Q: What are we starting from? The target is Si:ch1073-204b8.1 from Percomorphaceae, possibly a single domain of it: MAPILGEILSNLFHLPLSVVQAWSVLCAGHHNRVRACDVHGCGAFNSQRVNGLHKAVDLVCDDYSIINTPFSGSLAGPVSRKDPAGNQFDGVKLLSDEHCVKIFNIRPYRYFGPVTQGEALGYLLPLQERFSGITSHLELQMCDGTDPSPFI
The binder is an 84-residue minibinder: SLRELLRELERRPAGRPLPRPARRRFREGINAALREPARSDEELREKRELLKEIHERLRERGVSPPRDFKDGVADEAREEAAAR

Co-folded model of the target and the binder:
């Protein structure tokens, strides 16, 4: 009943299905909550950083939490970035026909191949062991640098 | 299972570096355990606690999983390409 009603309302209003669709929760046991501010910075998209704006969102996640796949697609290899202090953050790229993201501060169990929405992908690398006072999080970045917030 | 991996790791002497073949086996074992879906919120919490414990035991044996497990990425990519 409810899925049929949802499809009818979407068609009647000509809403694109992708606009009303949310990605699955990435951090198991959490709810895709954007990191607030701590002594190391703020997690919201476009928050001020040393060398510019934060072109990603940080999602609150306890160290070692299981990370689940936000949307079905294909893993497209390892990604890495450094902050201005030289700290390296590693992750994986995930893409589908509709979306492309990089997920940092995780250890995936593999770097290539198809994955299904909600499937376990890896676990959060322990951020509090590296940065005193930080709110543990993963970093979620759209491949084109746009704001992922509407999807989470 | 992560419990079996932890028990296996604890049987090795602390303070000695884990040999490279053993590092590969534990990396592969962790990956296999992560593929199994958790069946409850309790199991999710248990997996997190076990992963934390395993990381602490690995550090006691000279392994830093964020760094040392990256060495397998190129090998995994080559193995996937060869399987085609």
């Amino acid at each position: 009943m409810a899925p049929i009603l949802g499809e009818i309302l979407s068609n009647l209003f000509h809403l694109p299905l992708s606009v009303v669709q949310a990605w699955s929760v990435l951090c198991a046991g959490h709810h895709n909550r954007v990191r607030a501010c701590d002594v190391h910075g703020c997690g919201a998209f476009n928050s001020q950083r040393v060398n510019g704006l934060h072109k990603a969102v940080d999602l609150v996640c306890d160290d070692y939490s299981i990370i689940n796949t936000p949307f079905s697609g294909s893993l497209a290899g390892p990604v890495s970035r450094k902050d201005p202090a030289g700290n390296q953050f590693d992750g994986v790229k995930l893409l589908s026909d509709e979306h492309c993201v990089k997920i940092f501060n995780i250890r995936p169990y593999r770097y290539f191949g198809p994955v299904t929405q909600g499937e376990a992908l890896g676990y959060l690398l322990p951020l509090q062991e590296r940065f005193s006072g930080i709110t543990s999080h993963l970093e979620l970045q759209m491949c084109d640098g746009t704001d992922p917030s509407p999807f989470i | 299972s992560l419990r079996e991996l932890l028990r296996e790791l604890e049987r090795r002497p602390a303070g000695r570096p884990l040999p490279r073949p053993a590092r590969r086996r534990f990396r592969e074992g962790i990956n296999a355990a992560l593929r199994e879906p958790a069946r409850s919120d309790e199991e999710l919490r248990e997996k997190r606690e076990l992963l934390k414990e395993i990381h602490e035991r690995l550090r006691e044996r000279g392994v830093s999983p964020p760094r040392d497990f990256k060495d397998g990425v190129a090998d995994e990519a080559r193995e996937e390409a060869a399987a085609r």

A: Three binder helices meet the target. Helix 2 lays Asn31, Leu34 and Arg35 against target Tyr109. Helix 3 runs past target Ile66, Tyr64 and Tyr123, and helix 4 reaches target Leu125, Arg107, Tyr111 and Phe112. All structures and binding effects here come from computation, not measurement.

Q: What does Phe69→Val/Val73→Ala do?

A: It is predicted to stabilize the complex greatly. In helix 4, Phe69 rests on target Arg107, whereas Val69 also reaches target Asp90 and Leu125. Ala73 keeps the contact with target Tyr111 and adds target Pro78. Binder Asp68 gains a salt bridge to target Arg107. Smaller side chains may let the helix settle closer, though neither mutation can be credited alone. This design becomes the template, the best so far, on which further mutations are made and judged.

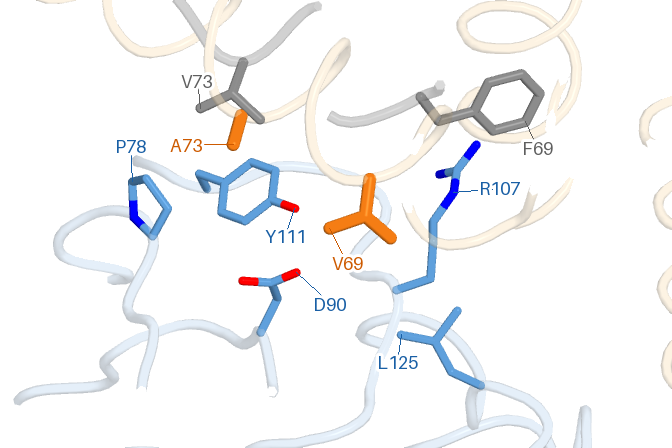
Phe69→Val/Val73→Ala near target Pro78, Asp90, Arg107, Tyr111 and Leu125, with old side chains gray, new ones orange and target residues blue. Here and below, any dashes link polar atoms that lie close in one sampled model; only those that persist from model to model count as bonds in the text.

Q: And Leu44→Thr?

A: The modelled interface deteriorates sharply. Leu44, in helix 3, covers target Ala28 and Ile66, while threonine only grazes the alanine. It is probably too short and polar for this hydrophobic patch, and the template keeps leucine.

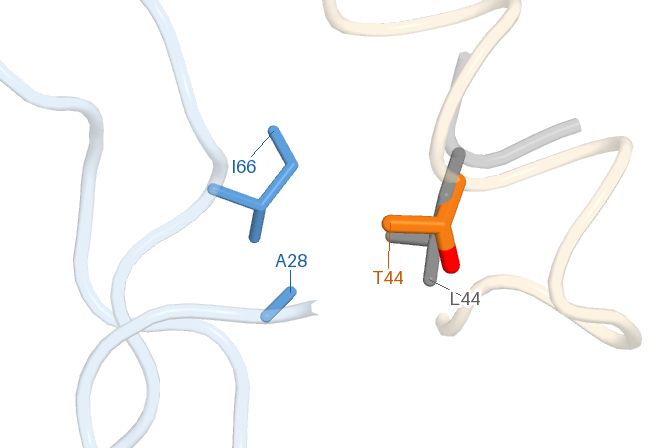
Leu44→Thr beside target Ala28 and Ile66.

Q: What about Lys52→Ser/Arg59→Tyr/Glu80→Leu?

A: Predicted affinity is much lower, so none is kept. Ser52 still touches target Tyr64, and Leu80 still touches target Phe112. Tyr59, in helix 3, loses the arginine's hydrogen bond to target Tyr64 and salt bridge to target Glu129. Binder residues 65 and 69 also lose contacts, and the blame cannot be pinned on one mutation.

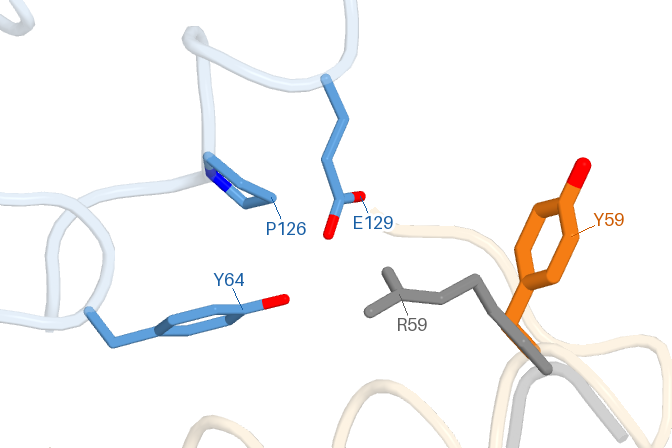
Arg59→Tyr with target Tyr64, Pro126 and Glu129.

Q: How does Arg59→Tyr/Asp68→Lys fare?

A: It is expected to be a far weaker binder and is dropped. No reliable binding arrangement emerges, so the new contacts are unknown. The original residues form salt bridges with target Glu129 and Arg107, respectively, and a lysine at 68 might repel that arginine.

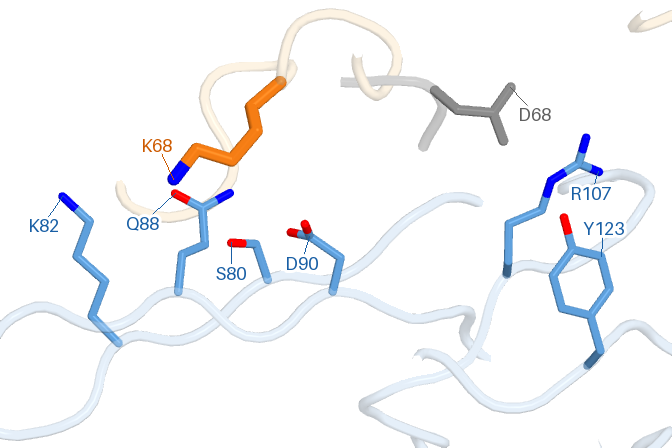
Asp68→Lys, overlaid on the earlier design's pose, near target Asp90, Arg107 and Tyr123.

Q: What happens with Asn31→Glu?

A: This is predicted to be strongly deleterious, and its placement on the target is uncertain. Asn31, in helix 2, hydrogen-bonds to target Arg107 and the backbone of target Tyr109. Glutamate is longer and cannot donate a hydrogen bond as an amide can, which may explain the loss. Asparagine stays.

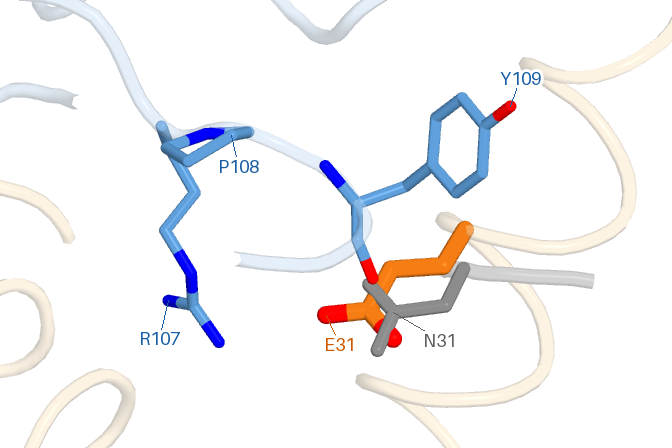
Asn31→Glu by target Arg107, Pro108 and Tyr109.

Q: And Leu44→Trp/Arg59→His/Glu80→Ile?

A: They are predicted to destabilize the complex severely, again without a trustworthy structure. Tryptophan may crowd the leucine's site at target Ala28 and Ile66, histidine is a poor salt-bridge partner for target Glu129, and isoleucine changes the residue facing target Phe112. These possibilities cannot be separated, and the template stands.

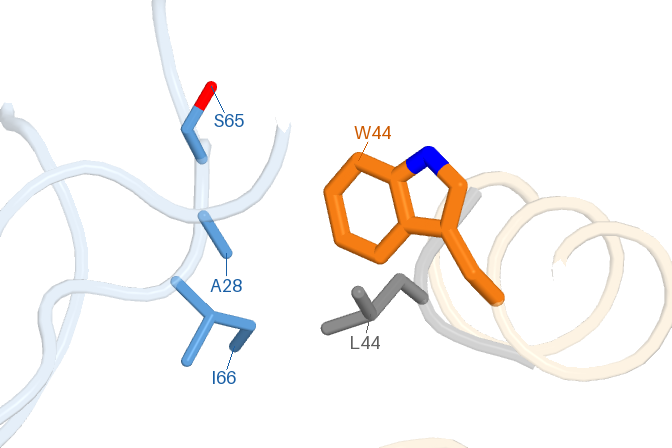
Leu44→Trp, overlaid on the earlier design's pose, with target Ala28, Ser65 and Ile66.

Q: What does Glu76→Leu do?

A: Predicted affinity falls steeply. Glu76, in helix 4, lies along target Arg110, Tyr111 and Phe112 and hydrogen-bonds to the tyrosine's backbone. Leucine touches only the tyrosine and cannot make that bond, so this loop seems to need a polar partner. Glutamate remains.

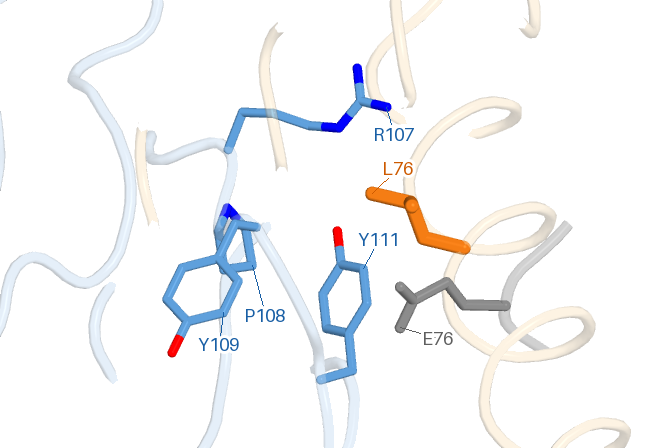
Glu76→Leu, with the old binder overlaid on the new pose, near target Arg107, Pro108, Tyr109 and Tyr111.

Q: How about Pro66→Tyr?

A: The modelled interface improves. In the template, Pro66 of helix 4 has no lasting contact. Tyrosine lies against target Leu125, Pro126 and Arg130 and hydrogen-bonds to the backbone of target Pro126, while binder Lys70 gains a salt bridge to target Asp90. The benefit could come from these contacts or from freeing the backbone of a proline. This is the new template.

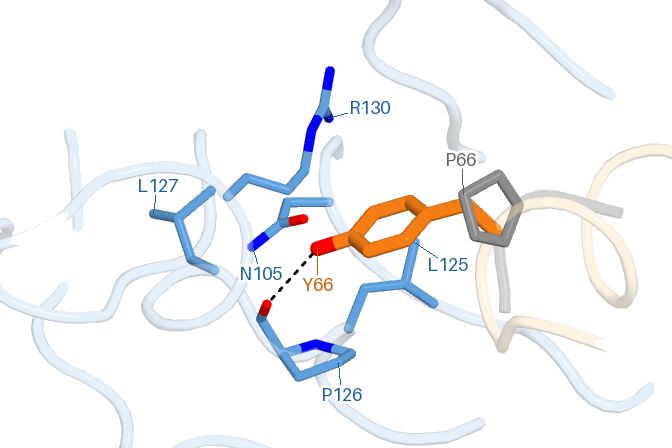
Pro66→Tyr among target Asn105, Leu125, Pro126, Leu127 and Arg130.

Q: And Ile30→Ala?

A: A weaker binder is expected. Ile30, in helix 2, leans on target Tyr123, whereas alanine loses the ring and just brushes target Arg107. Hydrophobic bulk appears useful here, and isoleucine is retained.

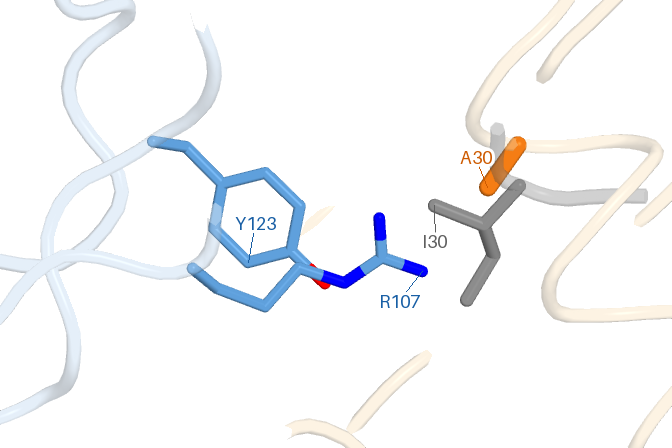
Ile30→Ala with target Arg107 and Tyr123.

Q: What comes of Leu34→Val/Pro65→Leu/Gly72→Ala?

A: The combination is predicted to be beneficial. In helix 2, Val34 keeps target Tyr123 and trades target Tyr109 for Ile66 and Gly122. In helix 4, Leu65 adds target Leu125 to the proline's contact with target Pro126. Ala72, like the glycine, makes only glancing contact, though alanine generally favors helices. Binder Arg27 and Asn31 lose hydrogen bonds to target Arg107, so better hydrophobic fit may outweigh that cost. All three enter the template, their separate contributions unknown.

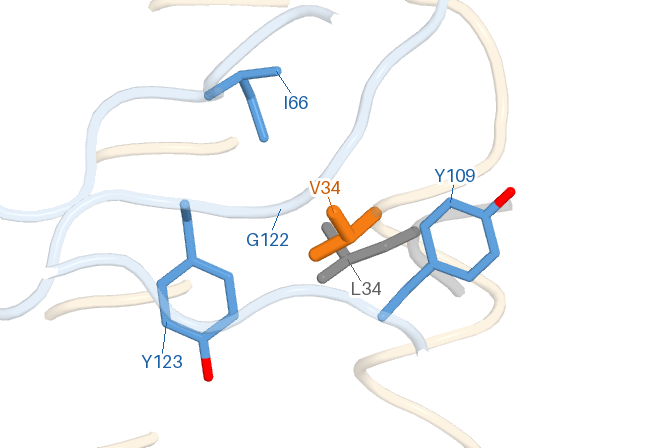
Leu34→Val amid target Ile66, Tyr109, Gly122 and Tyr123.

Q: What about Asn31→Glu/Leu65→Met/Ala72→Glu?

A: The modelled interface deteriorates badly. Glu72 gains a salt bridge to target Arg107 and a hydrogen bond to target Tyr111. However, Glu31 lacks the bond to the target Tyr109 backbone, Met65 leaves target Leu125 and Pro126 for Arg107, and binder Ile30 and Val34 lose target Tyr123. Glu31 is a suspect, given its predicted cost alone. The template is unchanged.

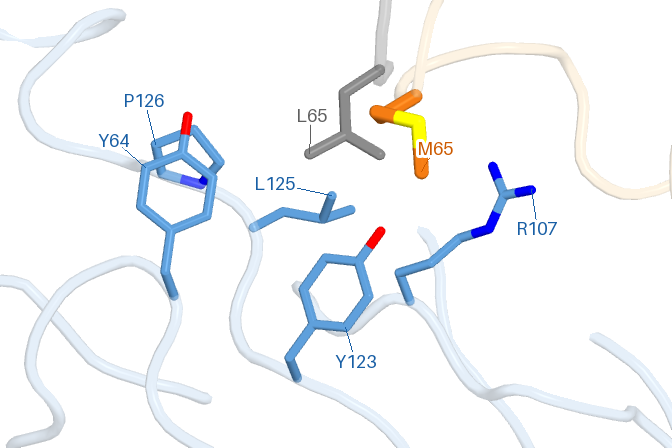
Leu65→Met near target Arg107, Tyr123, Leu125 and Pro126.

Q: And Arg59→Ala?

A: This is predicted to be neutral, and the template keeps arginine. The salt bridge to target Glu129 disappears, while binder Arg48 picks up target Asp63. The bridge thus seems dispensable, and its loss alone is unlikely to explain the earlier designs with tyrosine or histidine here.

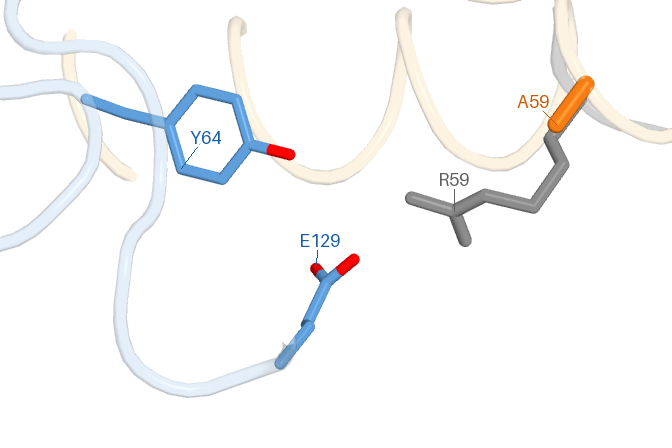
Arg59→Ala with target Tyr64 and Glu129.

Q: What does Arg27→Glu do?

A: Predicted affinity is far lower, so it is not adopted. Arg27, in helix 2, sits near the like charge of target Arg107, and glutamate forms a salt bridge there. But binder Asp68 loses its own bridge to that arginine, and binder Ile30 and Val69 lose target Tyr123 and Leu125, respectively. The new acid may compete for the arginine and unsettle the surrounding fit.

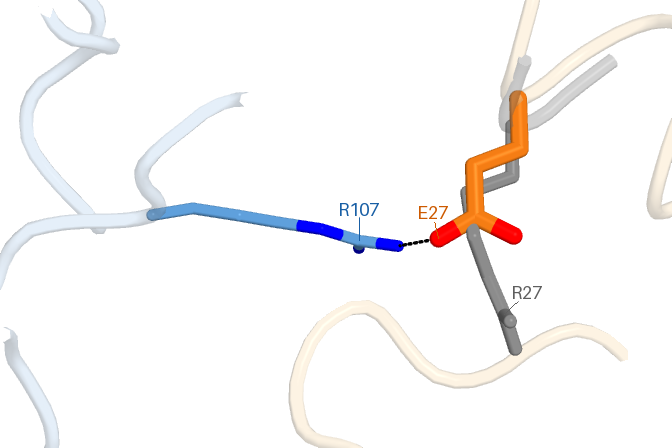
Arg27→Glu facing target Arg107.

Q: How does Tyr66→Asn compare?

A: Predicted affinity is essentially unchanged, and tyrosine stays. Asparagine gives up the contacts with target Leu125, Pro126 and Arg130, including the backbone hydrogen bond. The earlier gain may therefore owe more to removing proline, or binder Leu65 may now cover this patch well enough.

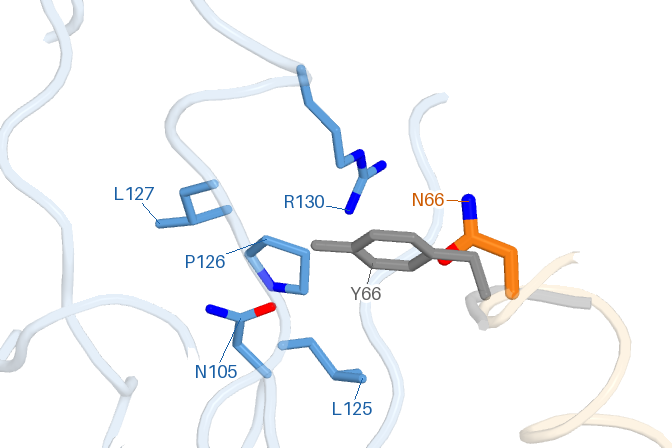
Tyr66→Asn near target Asn105, Leu125, Pro126, Leu127 and Arg130.

Q: And Val34→Leu/Leu65→Pro/Lys70→Leu?

A: Together they are predicted to destabilize the complex greatly and are discarded. Leu34 swaps target Ile66 and Gly122 for Tyr109, Pro65 loses target Leu125, and Leu70 cannot keep the salt bridge to target Asp90. Two mutations undo part of an earlier improvement, but the lost charge could matter too.

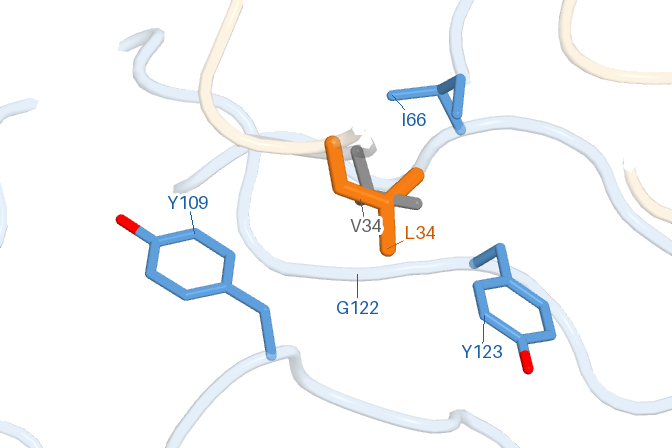
Val34→Leu with target Ile66, Tyr109, Gly122 and Tyr123.

Q: What about Leu51→Met?

A: It is expected to be a weaker binder, so leucine stays. Both side chains sit in helix 3 against target Tyr64 and Tyr123, so the contacts do not explain the difference. Methionine's greater flexibility might be a cost.

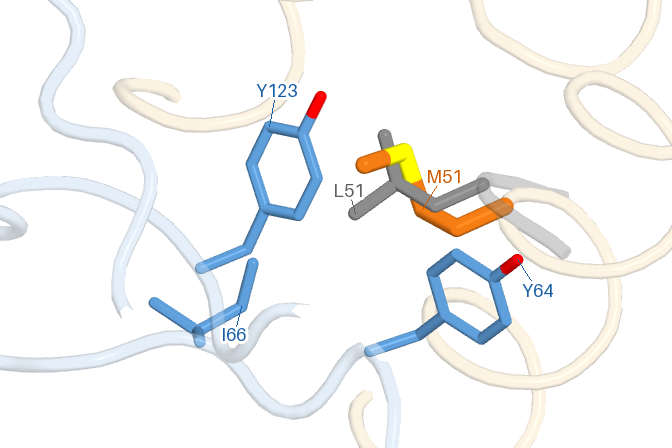
Leu51→Met by target Tyr64, Ile66 and Tyr123.

Q: Which design is best overall?

A: The one carrying Leu34→Val/Pro65→Leu/Pro66→Tyr/Phe69→Val/Gly72→Ala/Val73→Ala. Its interface is modelled with confidence, and its predicted affinity is far higher than at the start. Its sequence is: SLRELLRELERRPAGRPLPRPARRRFREGINAAVREPARSDEELREKRELLKEIHERLRERGVSLYRDVKDAAADEAREEAAAR

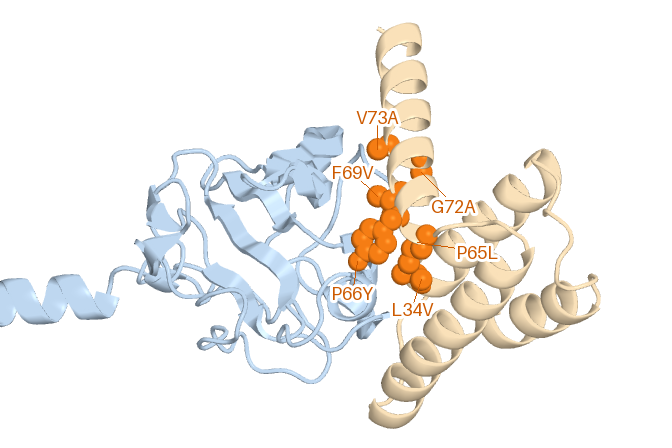
The final complex, with the target pale blue, the binder pale orange and side chains that differ from the start as orange spheres.

Q: What does this target want from a binder?

A: The predictions favor well-fitted aliphatic side chains: binder Ile30, Val34 and Leu51 around target Tyr123, Leu44 on target Ala28 and Ile66, and Leu65 on target Leu125 and Pro126. They prefer the small pair Val69 and Ala73 in helix 4, although these, like Val34 and Leu65, have support only in combination. They also favor binder Asn31 and Glu76, which hydrogen-bond to the backbone of the target's Tyr109–Tyr111 loop. The salt bridges from binder Asp68 and Lys70 to target Arg107 and Asp90 look worth keeping, though neither is tested alone. Binder position 59 tolerates alanine, and 66 accepts tyrosine or asparagine.

In the binder, the predictions argue against shrinking Ile30 or Leu44, and against methionine at 51, proline at 66, leucine at 76 and glutamate at 27 or 31, even where an acid looks like a natural partner for target Arg107.